Target, the phosphatidylglycerol/phosphatidylinositol transfer protein from Opisthorchiidae: MPAADFLGSTGARVTGVEISPCDSEPCALRRGVNYIARVTFMANKNVDSTGLNVHGTVGYRPMVVPLPSNGVCVFLFPPCPIEAGGSYVYSYTGAVPPDLSLGLTTLRWELLDGTGASFVCIEIPVRVV

Starting minibinder: SFEILVEAYNEALLLVAQRGVSPEEAVERVIRKLRRRGRRRAAREFRRLMRKYAPSFERSVRELYLWLASQ

Folding the sequences together gives this model.
Amino acid sequence: MPAADFLGSTGARVTGVEISPCDSEPCALRRGVNYIARVTFMANKNVDSTGLNVHGTVGYRPMVVPLPSNGVCVFLFPPCPIEAGGSYVYSYTGAVPPDLSLGLTTLRWELLDGTGASFVCIEIPVRVV
Amino acid sequence: SFEILVEAYNEALLLVAQRGVSPEEAVERVIRKLRRRGRRRAAREFRRLMRKYAPSFERSVRELYLWLASQ
Repeated sequence: MPAADFLGSTGARVTGVEISPCDSEPCALRRGVNYIARVTFMANKNVDSTGLNVHGTVGYRPMVVPLPSNGVCVFLFPPCPIEAGGSYVYSYTGAVPPDLSLGLTTLRWELLDGTGASFVCIEIPVRVV
Repeated sequence: SFEILVEAYNEALLLVAQRGVSPEEAVERVIRKLRRRGRRRAAREFRRLMRKYAPSFERSVRELYLWLASQ
């Protein structure tokens, strides 16, 4: 499991983060290549399924996260609704932007509820190659 | 383990979205695959969870299918 910082997770306790493939610490992420990120968390409260969103940055640059119209729930197991005390895995497949600067940087990833609050927040050191 | 169930769920999702099998058939195919690999407890738990979440799964499949078709 890569090293990660979970400060700012206001609605859940994050219990695991995995990036696949990853064979070094920090994970080497090749530009333009797809990776699977899995975030495991235990919800502290019920979270309304309406208005869920994902927000991410790499090196402080916003990432486009292409999602279906109900995309957060689509990639959540077990699926929505999120209930207090439940354990969930959010799985995201995405490509590293092809024009990103090389080198060590931070992947910041947030799962937002319908009010815009970051109920899951992770920061992971990664190396862009 | 929980990771096995997550992979099974994702496989079932993709079977429906990419190959057009029914949601029920996709779940049964994944269950058969788990049993062939000696994972009978995971197969039983997967069946239980997918029954519990059947409406949510069907909704997620429809959304994923439409999104993939629009790409």

Every structure and outcome here is a computed prediction, not an experimental measurement.

## Round 1

The binder takes four replacements: Val6 to Ile, Leu13 to Glu, Leu49 to Gln and Glu63 to Phe. Predicted effect on affinity: detrimental. In the starting design, Val6 rests against the target's Phe77 and Val89, Leu13 and Leu49 graze its Val74 and Phe77 respectively, and Glu63 hydrogen-bonds to its Ser69. The variant cannot be placed reliably, and no single replacement can be blamed.

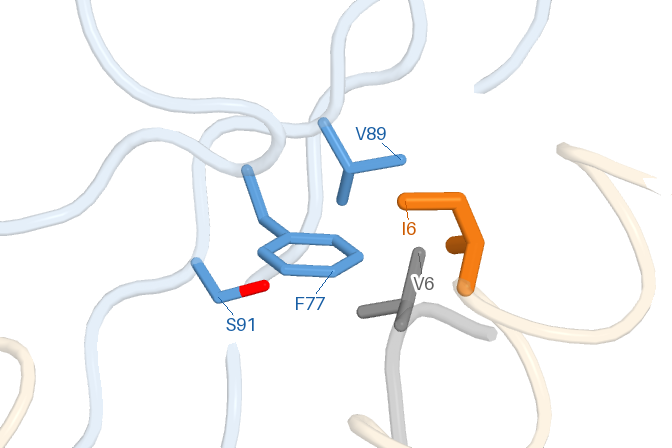
Val6 to Ile beside target Phe77, Val89 and Ser91, with the old side chain gray, the new one orange and target residues blue. Here and below, any dashes link polar atoms that lie close in one sampled model; the discussion ignores those that don't recur across predictions.

## Round 2

Binder Val6 goes to Tyr and Ser60 to Asn. The variant's predicted grip on the target is tighter than before. On helix 1, Tyr6 still covers target Phe77 and Val89 and also reaches Arg38. On helix 3, Asn60 stays against target Val74 and adds a hydrogen bond to the Cys73 backbone. Elsewhere, binder Trp67 gains a hydrogen bond to the target's Pro66 backbone. Longer reach may help at either position, and the pair enters the working design together.

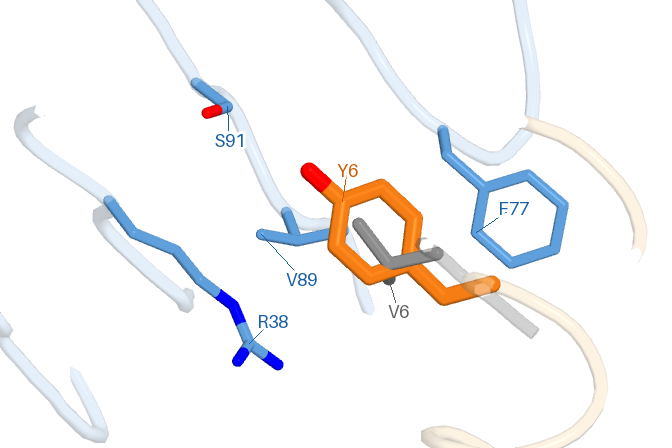
Val6 to Tyr, with target Arg38, Phe77, Val89 and Ser91.

## Round 3

Binder Glu63 to Arg is a predicted loss for binding. Arginine keeps the contacts with target Asn70 and Val74 but drops the hydrogen bond to Ser69. Binder Tyr6 gains a bond to target Ser91, while Trp67 loses its hold on the Pro66 backbone and Phe75. The longer, positive side chain may unsettle this end of helix 3, so Glu63 stays.

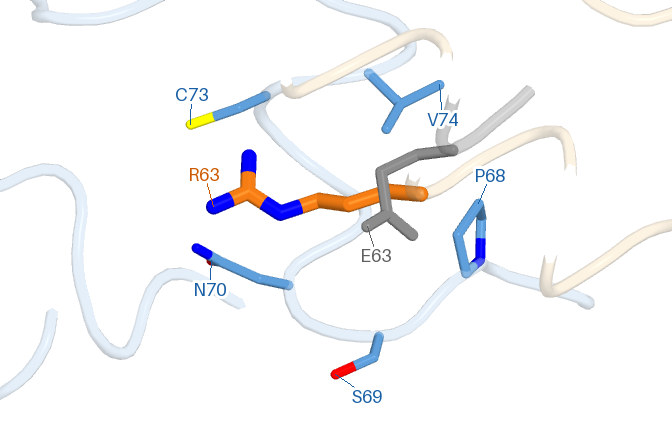
Glu63 to Arg, with target Pro68, Ser69, Asn70, Cys73 and Val74.

## Round 4

Binder Tyr9 goes to Arg and Lys52 to Thr. Expected effect on affinity: strongly detrimental. Beforehand, Tyr9 lies against target Phe77 and Pro79, and Lys52 just reaches Glu83. Afterwards, no dependable binding arrangement emerges. Trading a ring for a charge on a hydrophobic patch could be costly, as could removing a positive charge near an acid, but this round cannot separate them.

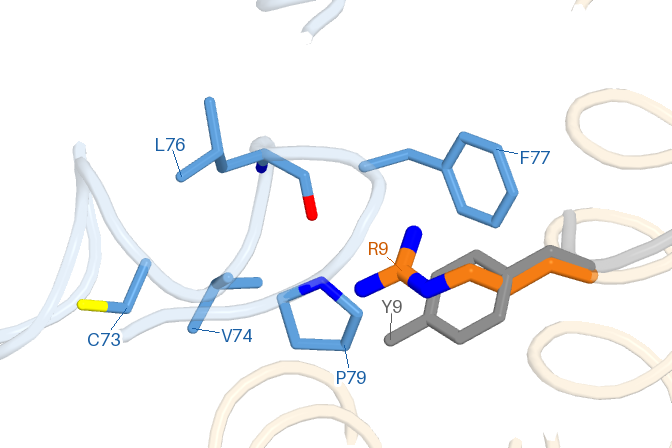
Tyr9 to Arg, overlaid on the earlier design's pose, with target Cys73, Val74, Leu76, Phe77 and Pro79.

## Round 5

With binder Leu5 to Gln, the modelled grip on the target tightens. Both side chains lie against target Phe77, so the contacts do not explain the improvement. The position evidently tolerates a polar tip, and Gln5 joins the working design.

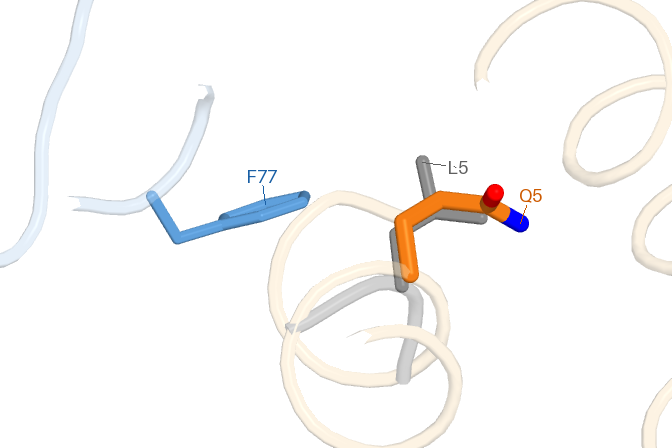
Leu5 to Gln, with target Phe77.

## Round 6

Binder Glu63 to Arg, now alongside Gln5, is a large predicted loss for binding. Glutamate bonds to target Ser69 and touches Val74, whereas the arginine variant has no trustworthy placement on the target. The direction matches round 3, suggesting a poor fit for a long, positive side chain in either background.

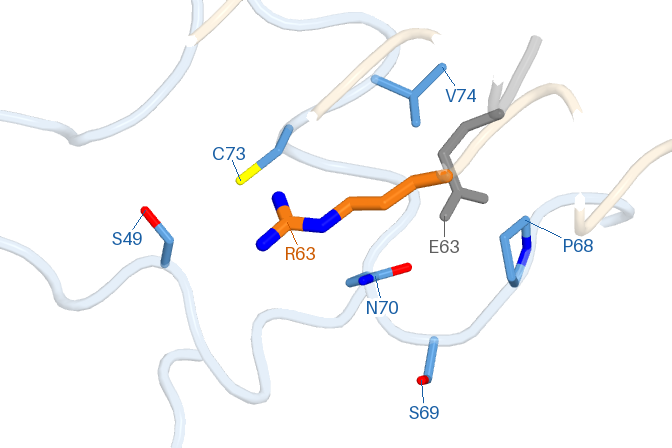
Glu63 to Arg, with target Ser49, Pro68, Ser69, Asn70, Cys73 and Val74.

## Round 7

Computed effect on affinity, binder Glu63 to Ser: essentially none. Serine gives up the hydrogen bond to target Ser69 and only brushes Pro68, Ser69 and Val74. That bond therefore looks dispensable, and its loss is unlikely to be the whole problem with arginine. The working design keeps Glu63.

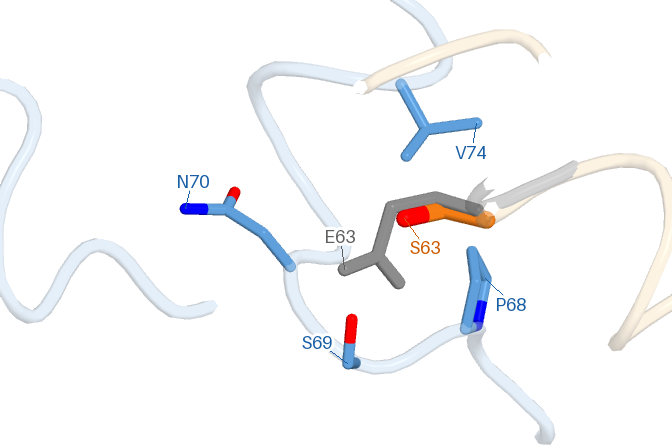
Glu63 to Ser, with target Pro68, Ser69, Asn70 and Val74.

## Round 8

The binder's Glu63 to Tyr variant has a looser predicted grip than the working design. Tyrosine touches target Val74 without bonding to Ser69, and neighboring binder Leu64 loses its own contact with Val74. Since serine manages without the bond, the ring's bulk is the likelier cause.

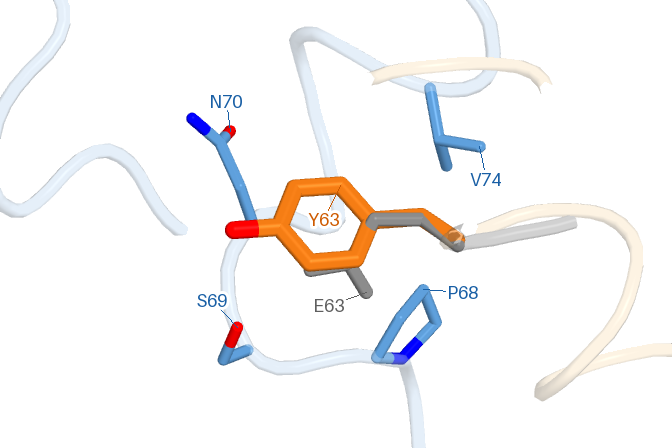
Glu63 to Tyr, with target Pro68, Ser69, Asn70 and Val74.

## Round 9

Binder Tyr53 to Val is an expected loss for binding. From helix 3, tyrosine spans the target loop's Pro78 and Pro79, while valine reaches only Pro79. Aromatic rings stack well against prolines, and a short, branched side chain probably covers too little of them.

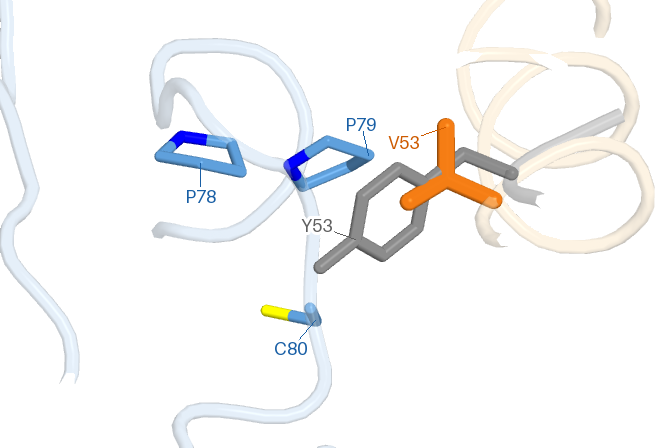
Tyr53 to Val, with target Pro78, Pro79 and Cys80.

## Round 10

Binder Gln5 goes to Ile and Glu63 to Leu. Predicted effect on affinity: severely detrimental. Gln5 had been against target Phe77, and Glu63 against Ser69 and Val74, but the variant's position on the target is uncertain. Isoleucine is less suited to a helix than glutamine, and leucine brings nonpolar bulk near a polar loop. Either might contribute.

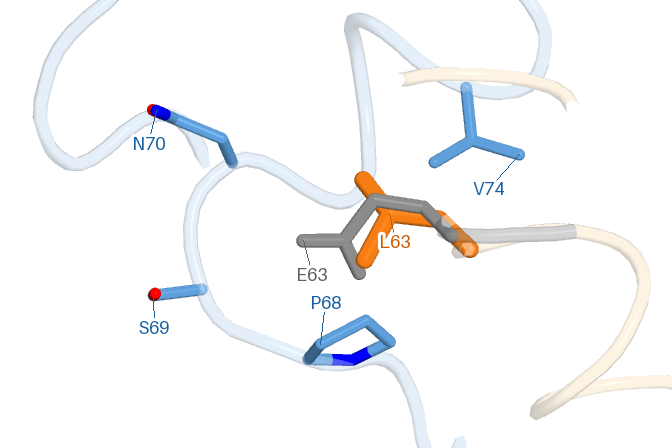
Glu63 to Leu, with target Pro68, Ser69, Asn70 and Val74.

## Round 11

Binder Ser56 to Trp leaves the computed grip looser than before. The hydrogen bond to the target's Cys80 backbone persists, and the ring meets target Ser49, Cys73 and Cys80, but the contact with Pro79 disappears. Touching more surface does not pay here, perhaps because a small residue lets helix 3 sit closer to the loop.

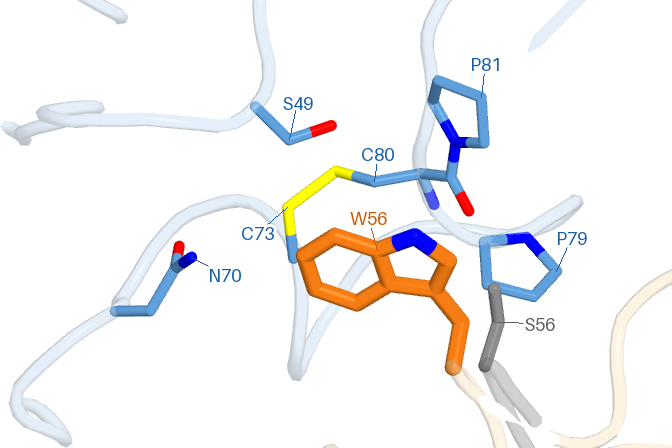
Ser56 to Trp, with target Ser49, Asn70, Cys73, Pro79, Cys80 and Pro81.

## Round 12

The binder takes Gln5 to Leu, Glu7 to Arg, Gln18 to Glu and Val61 to Ala. Together they are a predicted gain for binding. The restored Leu5 only skims target Phe77, the other three positions have no lasting target contact before or after, and binder Glu63 slips off target Val74. These contacts do not account for the gain, which may come from helix stability or overall charge. All four are carried forward, with none singled out.

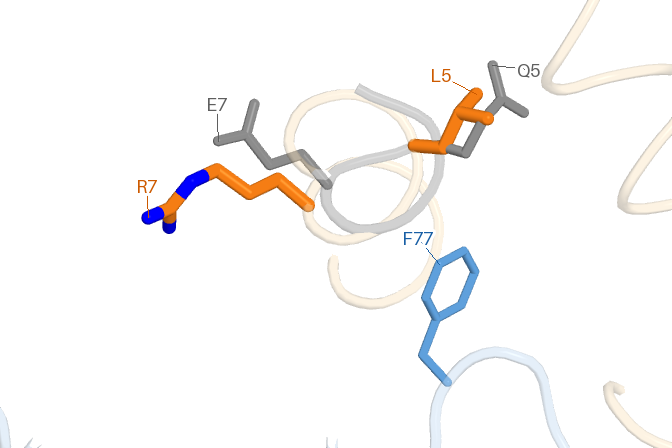
Gln5 to Leu and Glu7 to Arg, with target Phe77.

## Round 13

Modelled effect on affinity, binder Tyr9 to Phe: detrimental. Either ring sits against target Phe77 and Pro79, and binder Glu63 even regains target Val74. The missing hydroxyl appears to matter, although the contacts do not show why. Tyr9 stays.

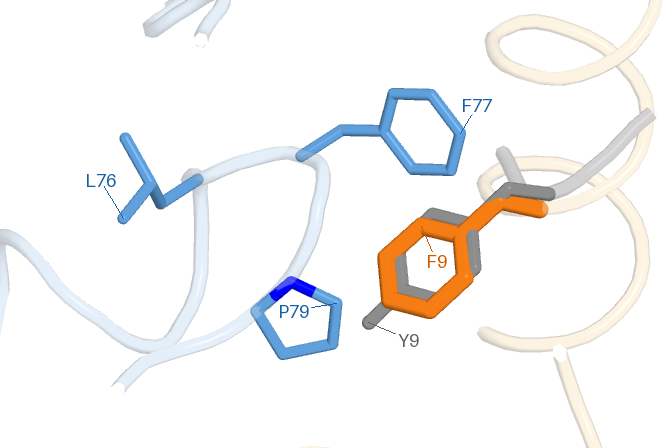
Tyr9 to Phe, with target Leu76, Phe77 and Pro79.

## Round 14

The binder's Asn10 to Lys variant is predicted to grip more tightly. Neither residue makes sustained contact with the target, but binder Glu63 picks up target Val74 and Trp67 picks up Phe75. Lysine favors helices more than asparagine does, so the benefit may come indirectly from a steadier helix 1. Lys10 enters the working design.

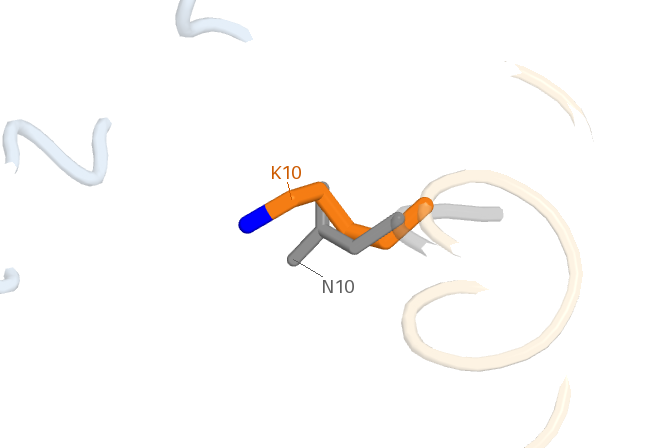
Asn10 to Lys, with no target residue near enough to draw.

## Round 15

Binder Phe2 to Leu is a major expected loss for binding. At the start of helix 1, phenylalanine covers target Phe77, Pro78, Ser87, Tyr88 and Val89, and leucine lets go of Pro78 and Tyr88. Binder Leu49 also loses target Phe77, and Trp67 loses Phe75. The broad ring seems to anchor the binder across loop and strand in a way that hydrophobicity alone cannot.

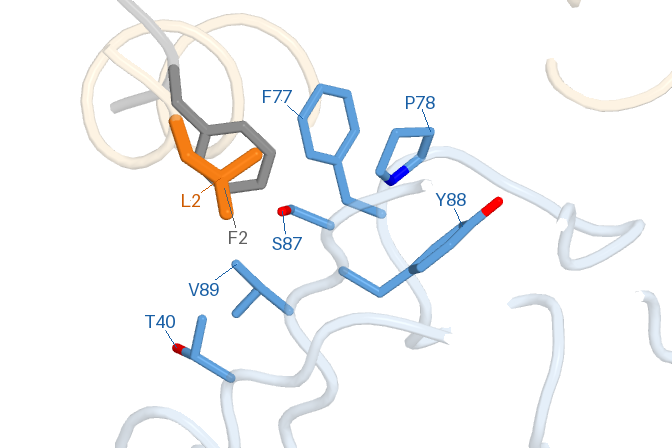
Phe2 to Leu, with target Thr40, Phe77, Pro78, Ser87, Tyr88 and Val89.

## Round 16

Effect on affinity, binder Glu63 to Asp: none expected. By now glutamate simply rests against target Val74, and the shorter acid does the same. As with serine, a smaller polar side chain seems acceptable, and Glu63 is retained.

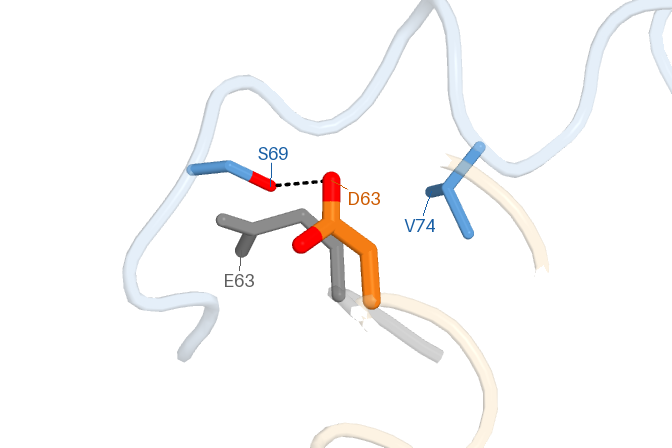
Glu63 to Asp, with target Ser69 and Val74.

## Round 17

With binder Lys52 to Asp, the predicted grip is much looser than before. Lysine forms a salt bridge with target Glu83, while aspartate makes no stable target contact. The charge reversal removes an attraction and probably adds repulsion, so Lys52 stays.

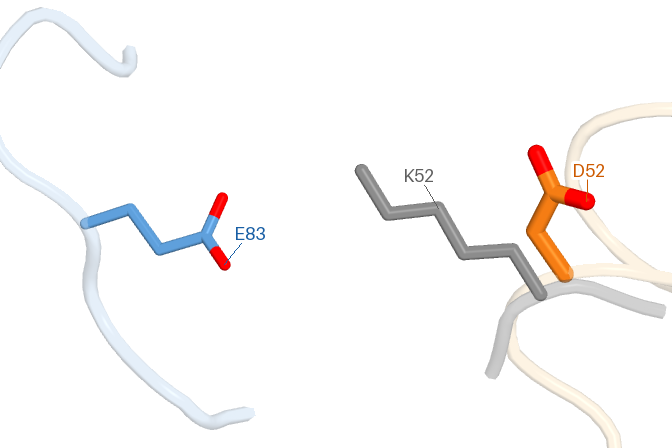
Lys52 to Asp, with target Glu83.

## The final design

The best design overall is the working design from round 14: SFEILYRAYKEALLLVAERGVSPEEAVERVIRKLRRRGRRRAAREFRRLMRKYAPSFERNARELYLWLASQ

It differs from the start by Val6 to Tyr, Glu7 to Arg, Asn10 to Lys, Gln18 to Glu, Ser60 to Asn and Val61 to Ala. Its interface is modelled with confidence, and its predicted binding is far better than the starting design's.

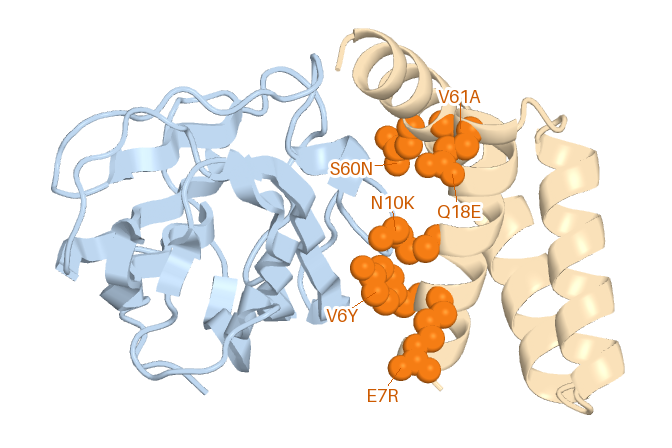
The whole final complex, with the target pale blue, the binder pale orange and side chains that differ from the start as orange spheres.

The predictions favor aromatic cover over the target's Phe77, Pro78, Pro79 and nearby Val89. Binder Phe2, Tyr6, Tyr9 and Tyr53 supply it, supported by Leu5 and Leu49, with Tyr6 also bonding to target Ser91. Leucine at position 2, phenylalanine at 9 and valine at 53 are all disfavored.

Along helix 3, the predictions favor a small Ser56 and retain Asn60, which bond to the target backbone at Cys80 and Cys73 respectively. Binder Leu64 meets target Val74, and Trp67 covers the Pro66 to Pro68 loop, Phe75 and Tyr92, though neither was varied. At the edges, binder Lys52 pairs with target Glu83 and binder Glu3 with target Arg38. Binder position 63 accepts glutamate, aspartate or serine, and lysine is preferred to asparagine at the noncontacting position 10. The choices to avoid, by these predictions, are an acid at binder position 52, tryptophan at 56, and large side chains such as arginine or tyrosine at 63.